Side-chain changes in a minibinder against a VWFA domain-containing protein

A glutamine set among the leucines and aromatic residues of a largely hydrophobic helix distinguished the binding site on the target, a VWFA domain-containing protein from Gammaproteobacteria. An 87-residue minibinder lay along this helix, using two helices of its own and the loop between them.

Target sequence: MKVIKVFALFLLLQLSAWGGTHWYLQTNQADILVVVDTSFSMKPNFNSMRDWIDNFEANTRYRNIVIGTDKALLGDLDQLPSKDHIFRTAFGRFSEVNLTRLYSHLKPEKRYLLTSTGVSPSGWEVVSW

Starting binder: HEELEKELAALKIKREIRKIEKPQGTIITATHVAQLQRKAKDSREPKLVYKVIALHIILFILFMEYLDEEEEKTEERIEEVEAELAA

A model of the two together, with the target as the first chain:
Amino acid sequence: MKVIKVFALFLLLQLSAWGGTHWYLQTNQADILVVVDTSFSMKPNFNSMRDWIDNFEANTRYRNIVIGTDKALLGDLDQLPSKDHIFRTAFGRFSEVNLTRLYSHLKPEKRYLLTSTGVSPSGWEVVSW
Amino acid sequence: HEELEKELAALKIKREIRKIEKPQGTIITATHVAQLQRKAKDSREPKLVYKVIALHIILFILFMEYLDEEEEKTEERIEEVEAELAA
């Protein structure tokens, strides 16, 4: 029946426009880099840092968030089995040299560093507790 | 006639389909617009998203105008067939 065909065309056009927009926005996401200081001195702040990351992820749609620590790049935040993986072991001291070594090849729109050690590396937005 | 009775049954089925399609079209459009409004808030390209919202509204208006025109045609034909069967 023609009425059913016109309804199907209407649905197709709306779903295609909605879906095409969704795909386009996903493809054109800006990369955001979040780096967590997992030194021994930051261990008391791990819960606060976890809460910050949860809130940041909840308020950040259509952006790819790459997560890592000052010791290792962990990958895409949405691909981690859980955020507890970021904080599994506190160890060592914060190394600013590791930030350059691990993350200089990435070209994110924004770089966040979660630390309370008082460092302020150039090009990083520092979040402290 | 058997032929007219078959046509009347088909016309009544078309009427019932439109009764379903009108609210479905409204709900689908409202859902897509609400989702797109949320995307515009988080998007780096909000002007594009608002243009897509306008497209959804235009498609909805065109669809509803089509349904209204078909409703008028269907009701007119139902009246004609019922009058012929009564004679």

Each trial changed the binder and compared it with the reference, the best design up to that point, initially the starting binder. All structures, and all gains, losses and neutral effects, were computed rather than measured.

1. For the p.Ile28Leu variant, predicted affinity fell relative to the reference. Ile28, in binder helix 1, had packed against target Leu11. The variant could not be placed reliably, but since both residues are hydrophobic and equal in size, the branching of isoleucine may have mattered.

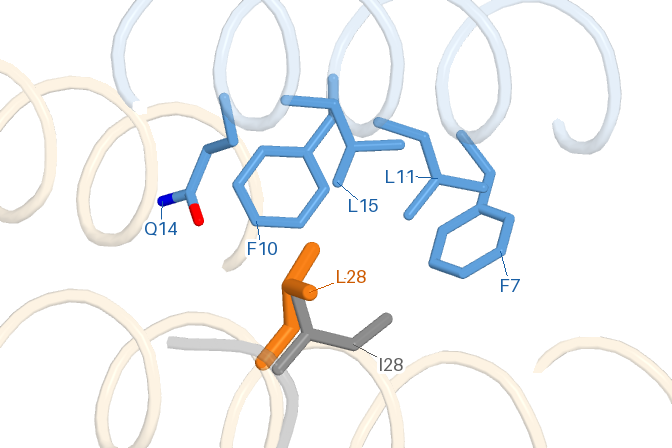
The p.Ile28Leu change near target Phe7, Leu11 and Gln14, with the old side chain gray, the new one orange and target residues blue. Throughout, dashed lines are the polar contacts of just the one model drawn; a bond that most other predictions lack is treated as absent in the text.

2. The complex with the binder bearing p.Glu21Asp + p.Tyr66Arg was predicted to be looser than with the reference. Binder Glu21 (helix 1) had rested on target Phe7, and binder Tyr66 (helix 2) on target Val6. The new contacts were uncertain; either a shorter side chain or an added charge could have covered this nonpolar surface less well.

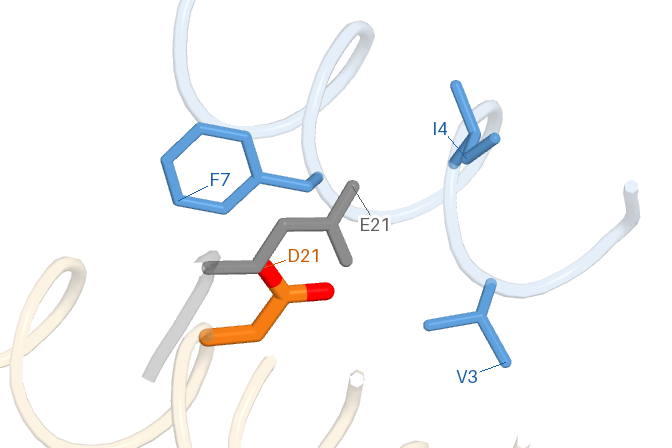
The p.Glu21Asp change beside target Val3, Ile4 and Phe7.

3. The p.Arg18Trp + p.Phe60Thr variant showed greatly reduced predicted binding. Binder Arg18 (helix 1) had only grazed target Val3, whereas binder Phe60 (helix 2) had packed against target Phe10. Losing that aromatic pairing was a plausible cause, although no dependable model emerged and the bulky tryptophan may have contributed.

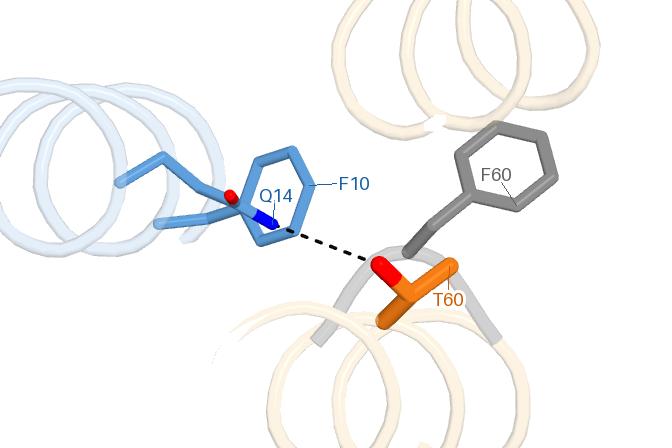
The p.Phe60Thr change with target Phe10 and Gln14.

4. p.Ala10Ser + p.His56Lys: predicted binding deteriorated sharply versus the reference. Binder Ala10 (helix 1) had scarcely reached target Met1. Binder His56 (helix 2) had hydrogen-bonded with target Gln14 and fitted against target Ala17 and Trp18. A flexible, charged lysine probably replaced that ring poorly, but the variant's geometry was unresolved and neither change was tested alone.

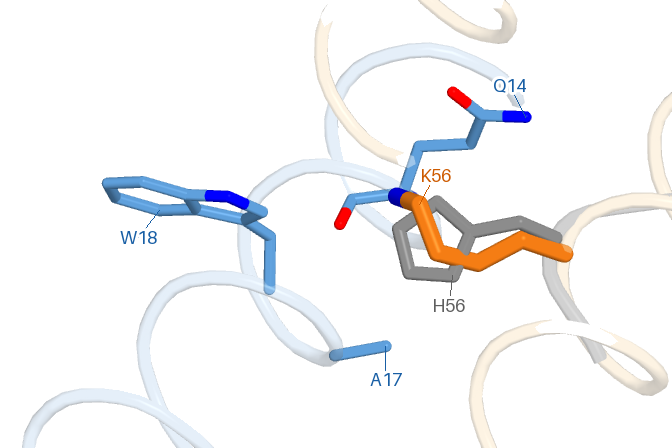
The p.His56Lys change, laid onto the reference pose, with target Gln14, Ala17 and Trp18.

5. With p.His56Thr, the binder was predicted to hold the target less firmly. No trustworthy arrangement was obtained, but threonine was probably too short to span target Gln14, Ala17 and Trp18. Like lysine, it lacked histidine's combination of a flat packing surface and hydrogen-bonding atoms.

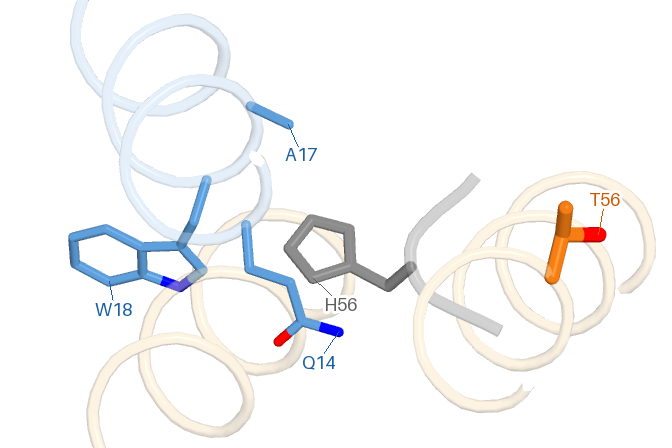
The p.His56Thr change, superimposed on the reference pose, with target Gln14, Ala17 and Trp18.

6. For predicted binding, p.Arg44Tyr + p.Glu45Phe was very harmful. In the binder loop, Arg44 had touched target Ala30 near the like-charged target Arg63, and Glu45 had packed and hydrogen-bonded with target Tyr24. The variant's placement was uncertain. Phenylalanine's side chain cannot form that bond, and two aromatic rings may also have crowded the loop.

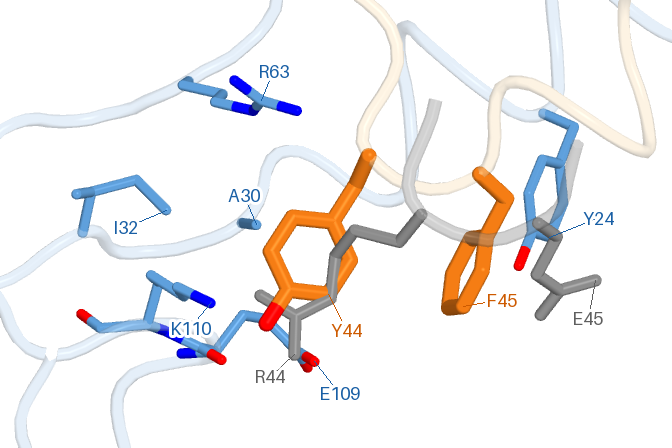
The p.Arg44Tyr + p.Glu45Phe changes among target Tyr24, Ala30, Arg63 and Glu109.

7. For the p.Phe63Ile variant, computed affinity fell relative to the reference. Phe63, in binder helix 2, had nestled among target Val6, Phe7 and Phe10. Although the new contacts could not be established, a smaller aliphatic side chain presumably filled this aromatic patch less completely.

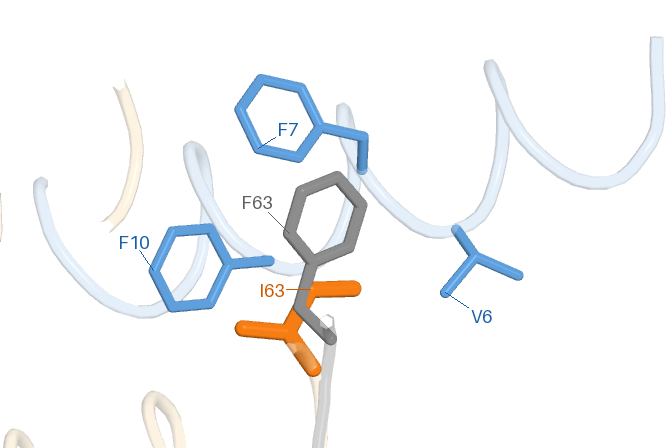
The p.Phe63Ile change facing target Val6, Phe7 and Phe10.

8. The complex with the binder bearing p.Arg18Ile + p.Arg44Ser was predicted to be tighter than with the reference. Binder Ile18 still brushed target Val3, and binder Ser44 lightly met target Ala30, Arg63 and Glu109. Binder Lys14 and Ile28 gained packing against target Val3 and Phe7, respectively, while binder Phe60 lost its contact with target Phe10. Serine may have relieved repulsion from target Arg63 without the bulk introduced in trial 6, or isoleucine may have better suited its nonpolar neighbor. Both changes were carried into the new reference.

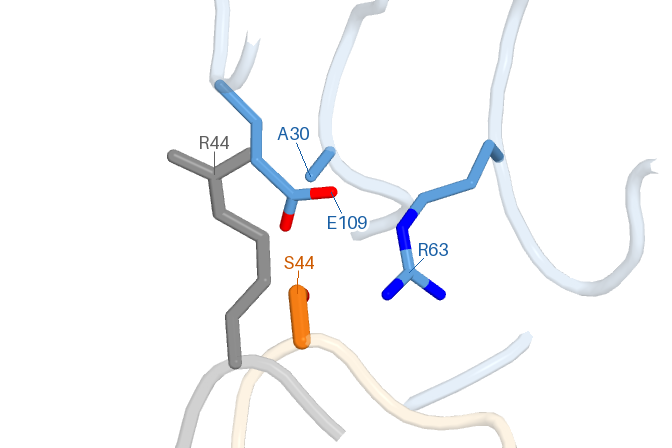
The p.Arg44Ser change near target Ala30, Arg63 and Glu109.

9. The p.Arg38Gln variant showed essentially unchanged predicted binding. Neither side chain at this helix 1 position made a lasting contact with the target, which probably explained the result. The reference kept Arg38.

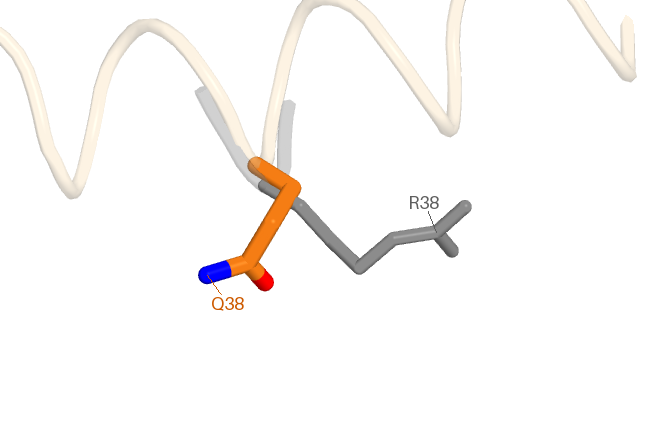
The p.Arg38Gln change, with no target residue close enough to draw.

10. p.Leu48Phe: predicted binding held about steady versus the reference. Both side chains packed against target Tyr24 from binder helix 2, suggesting that either hydrophobic group sufficed. The change was not retained.

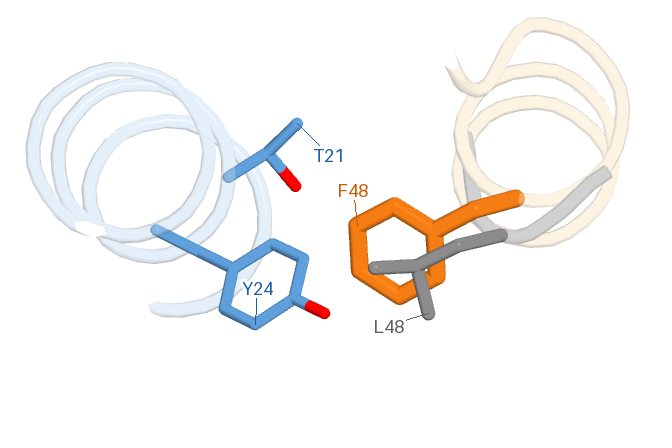
The p.Leu48Phe change beside target Thr21 and Tyr24.

11. With p.Lys39Ala, the binder was predicted to hold the target more firmly. Lys39, in binder helix 1, had hydrogen-bonded to target His22 and Tyr62 and packed against target His22 and Leu25. Alanine only skimmed target Leu25, Arg61 and Tyr62, but binder Val49 now packed against Leu25. Removing the long, charged side chain may have allowed a closer hydrophobic fit that outweighed the lost bonds. This variant became the reference.

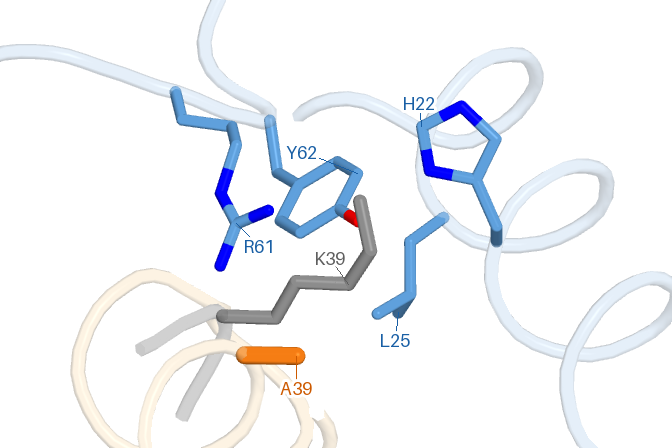
The p.Lys39Ala change with target His22, Leu25, Arg61 and Tyr62.

12. For predicted binding, p.Ser43Val was harmful. In the binder loop, valine kept serine's contact with target Leu25 and added target Tyr62, but the backbone hydrogen bond to target Arg63 disappeared. Binder Glu45 and Val49 also parted from target Tyr24 and Leu25, respectively, suggesting that the branched side chain displaced the loop.

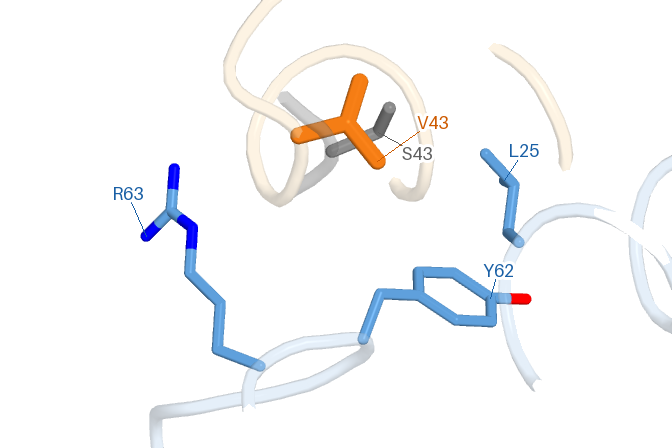
The p.Ser43Val change near target Leu25, Tyr62 and Arg63.

13. For the p.Ile28Glu + p.Ala39Gly variant, predicted affinity fell steeply. Binder Glu28 still reached target Leu11 but no longer Phe7, and neither Gly39 nor Val49 of the binder retained its contact with target Leu25. A charge against nonpolar residues, a helix loosened by glycine, or both could have been responsible.

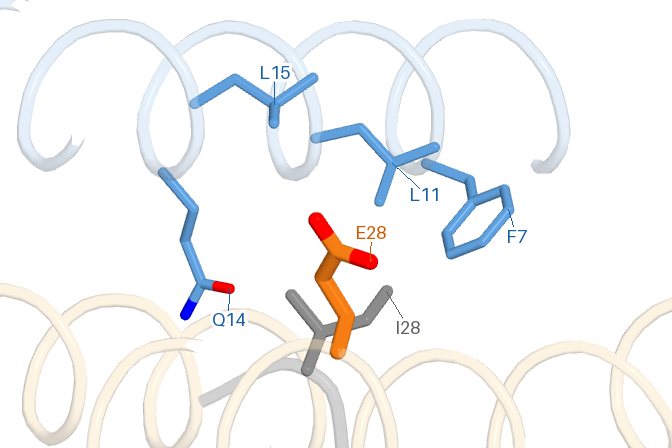
The p.Ile28Glu change beside target Phe7, Leu11, Gln14 and Leu15.

14. The complex with the binder bearing p.Phe63Pro was predicted to be far looser than with the reference. No reliable binding geometry was found. Like isoleucine, proline removed the ring that had met target Val6, Phe7 and Phe10, and it probably distorted binder helix 2 as well.

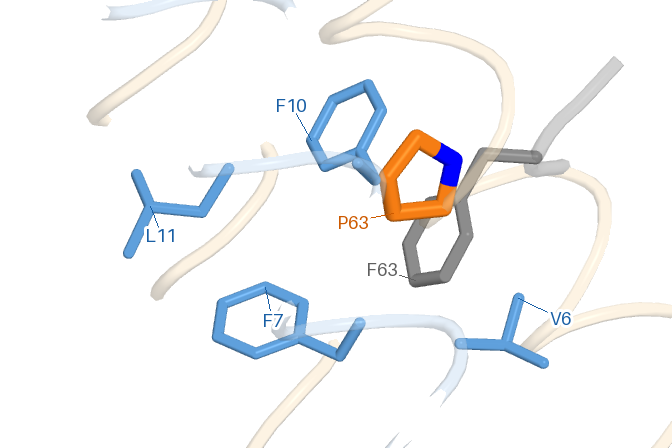
The p.Phe63Pro change, laid onto the reference pose, with target Val6, Phe7, Phe10 and Leu11.

15. The p.Val49Phe variant showed greatly reduced predicted binding. From helix 2, the ring reached target Thr21 and Tyr62 in addition to Leu25. However, binder Leu36 and Ser43 lost their packing against target Thr21 and Leu25, respectively, and binder Glu45 lost its hydrogen bond to target Tyr24. The extra bulk apparently pushed its neighbors out of place.

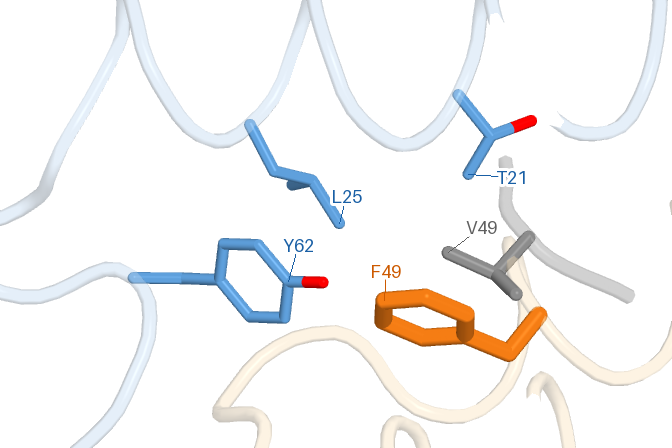
The p.Val49Phe change among target Thr21, Leu25 and Tyr62.

16. p.Val52Tyr: computed binding deteriorated severely versus the reference. Val52, in binder helix 2, had sat against the small target Ala17, whereas tyrosine met target Thr21 instead. Binder Ser43 and Leu59 lost packing with target Leu25 and Gln14, respectively, suggesting too little room for a large ring.

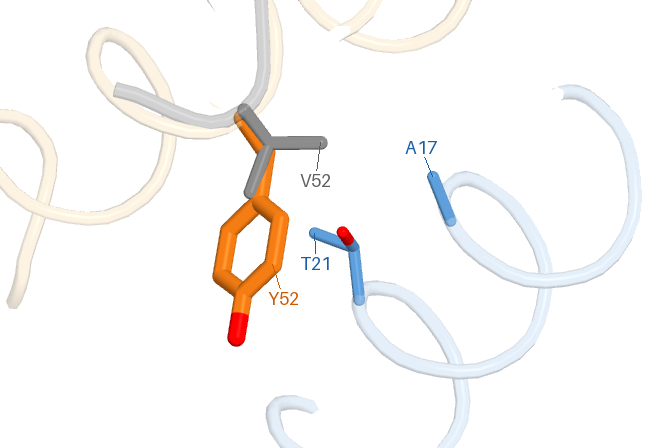
The p.Val52Tyr change opposite target Ala17 and Thr21.

17. With p.Lys14Ile, the binder was predicted to hold the target about as firmly. Both side chains packed from helix 1 against target Met1 and Val3, so lysine's hydrocarbon stem may already have served this purpose. New contacts from binder Ile17 to target Val3 and binder Tyr66 to target Lys2 brought no evident benefit, and the change was not retained.

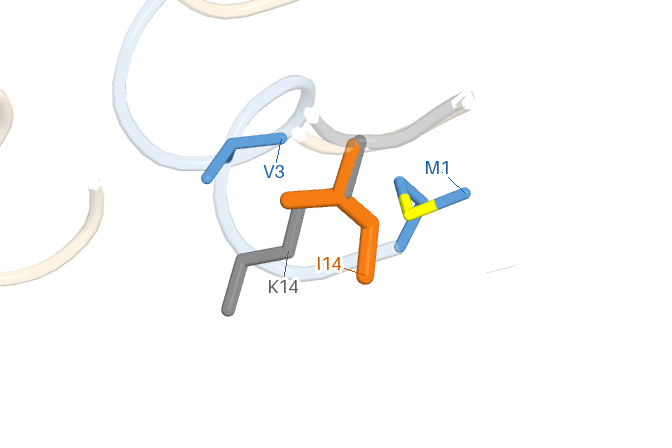
The p.Lys14Ile change with target Met1 and Val3.

The best design came from trial 11 and carried p.Arg18Ile + p.Lys39Ala + p.Arg44Ser. Its predicted binding was far better than that of the starting binder, and its confidently modelled interface included the contact between binder Phe60 and target Phe10.

Final binder: HEELEKELAALKIKREIIKIEKPQGTIITATHVAQLQRAAKDSSEPKLVYKVIALHIILFILFMEYLDEEEEKTEERIEEVEAELAA

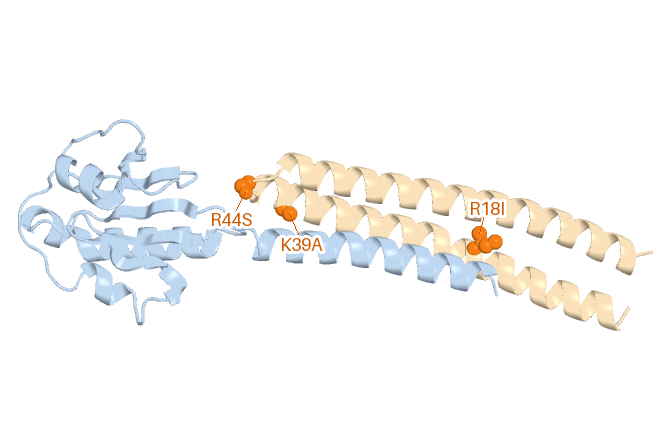
The final complex, with the target pale blue, the binder pale orange and side chains differing from the start as orange spheres.

Overall, the predictions favored a closely fitted hydrophobic face around a polar center. Binder His56 engaged target Gln14, alongside the untested binder Thr29 and His32. The target's nonpolar stretch from Val6 to Leu11 favored binder Ile28 and an aromatic Phe63, with less direct evidence for Phe60, Glu21 and Tyr66. In and near the binder loop, compact side chains fared best: Ala39, Ser43, Val49 and Val52, with Glu45 bonded to target Tyr24. Binder Ile18 and Ser44 were favored as a pair over arginines, while binder positions 14, 38 and 48 tolerated the alternatives tried. The predictions argued against large rings at binder positions 49 and 52, valine at 43, proline at 63 and, less certainly, an acidic residue at 28 or glycine at 39.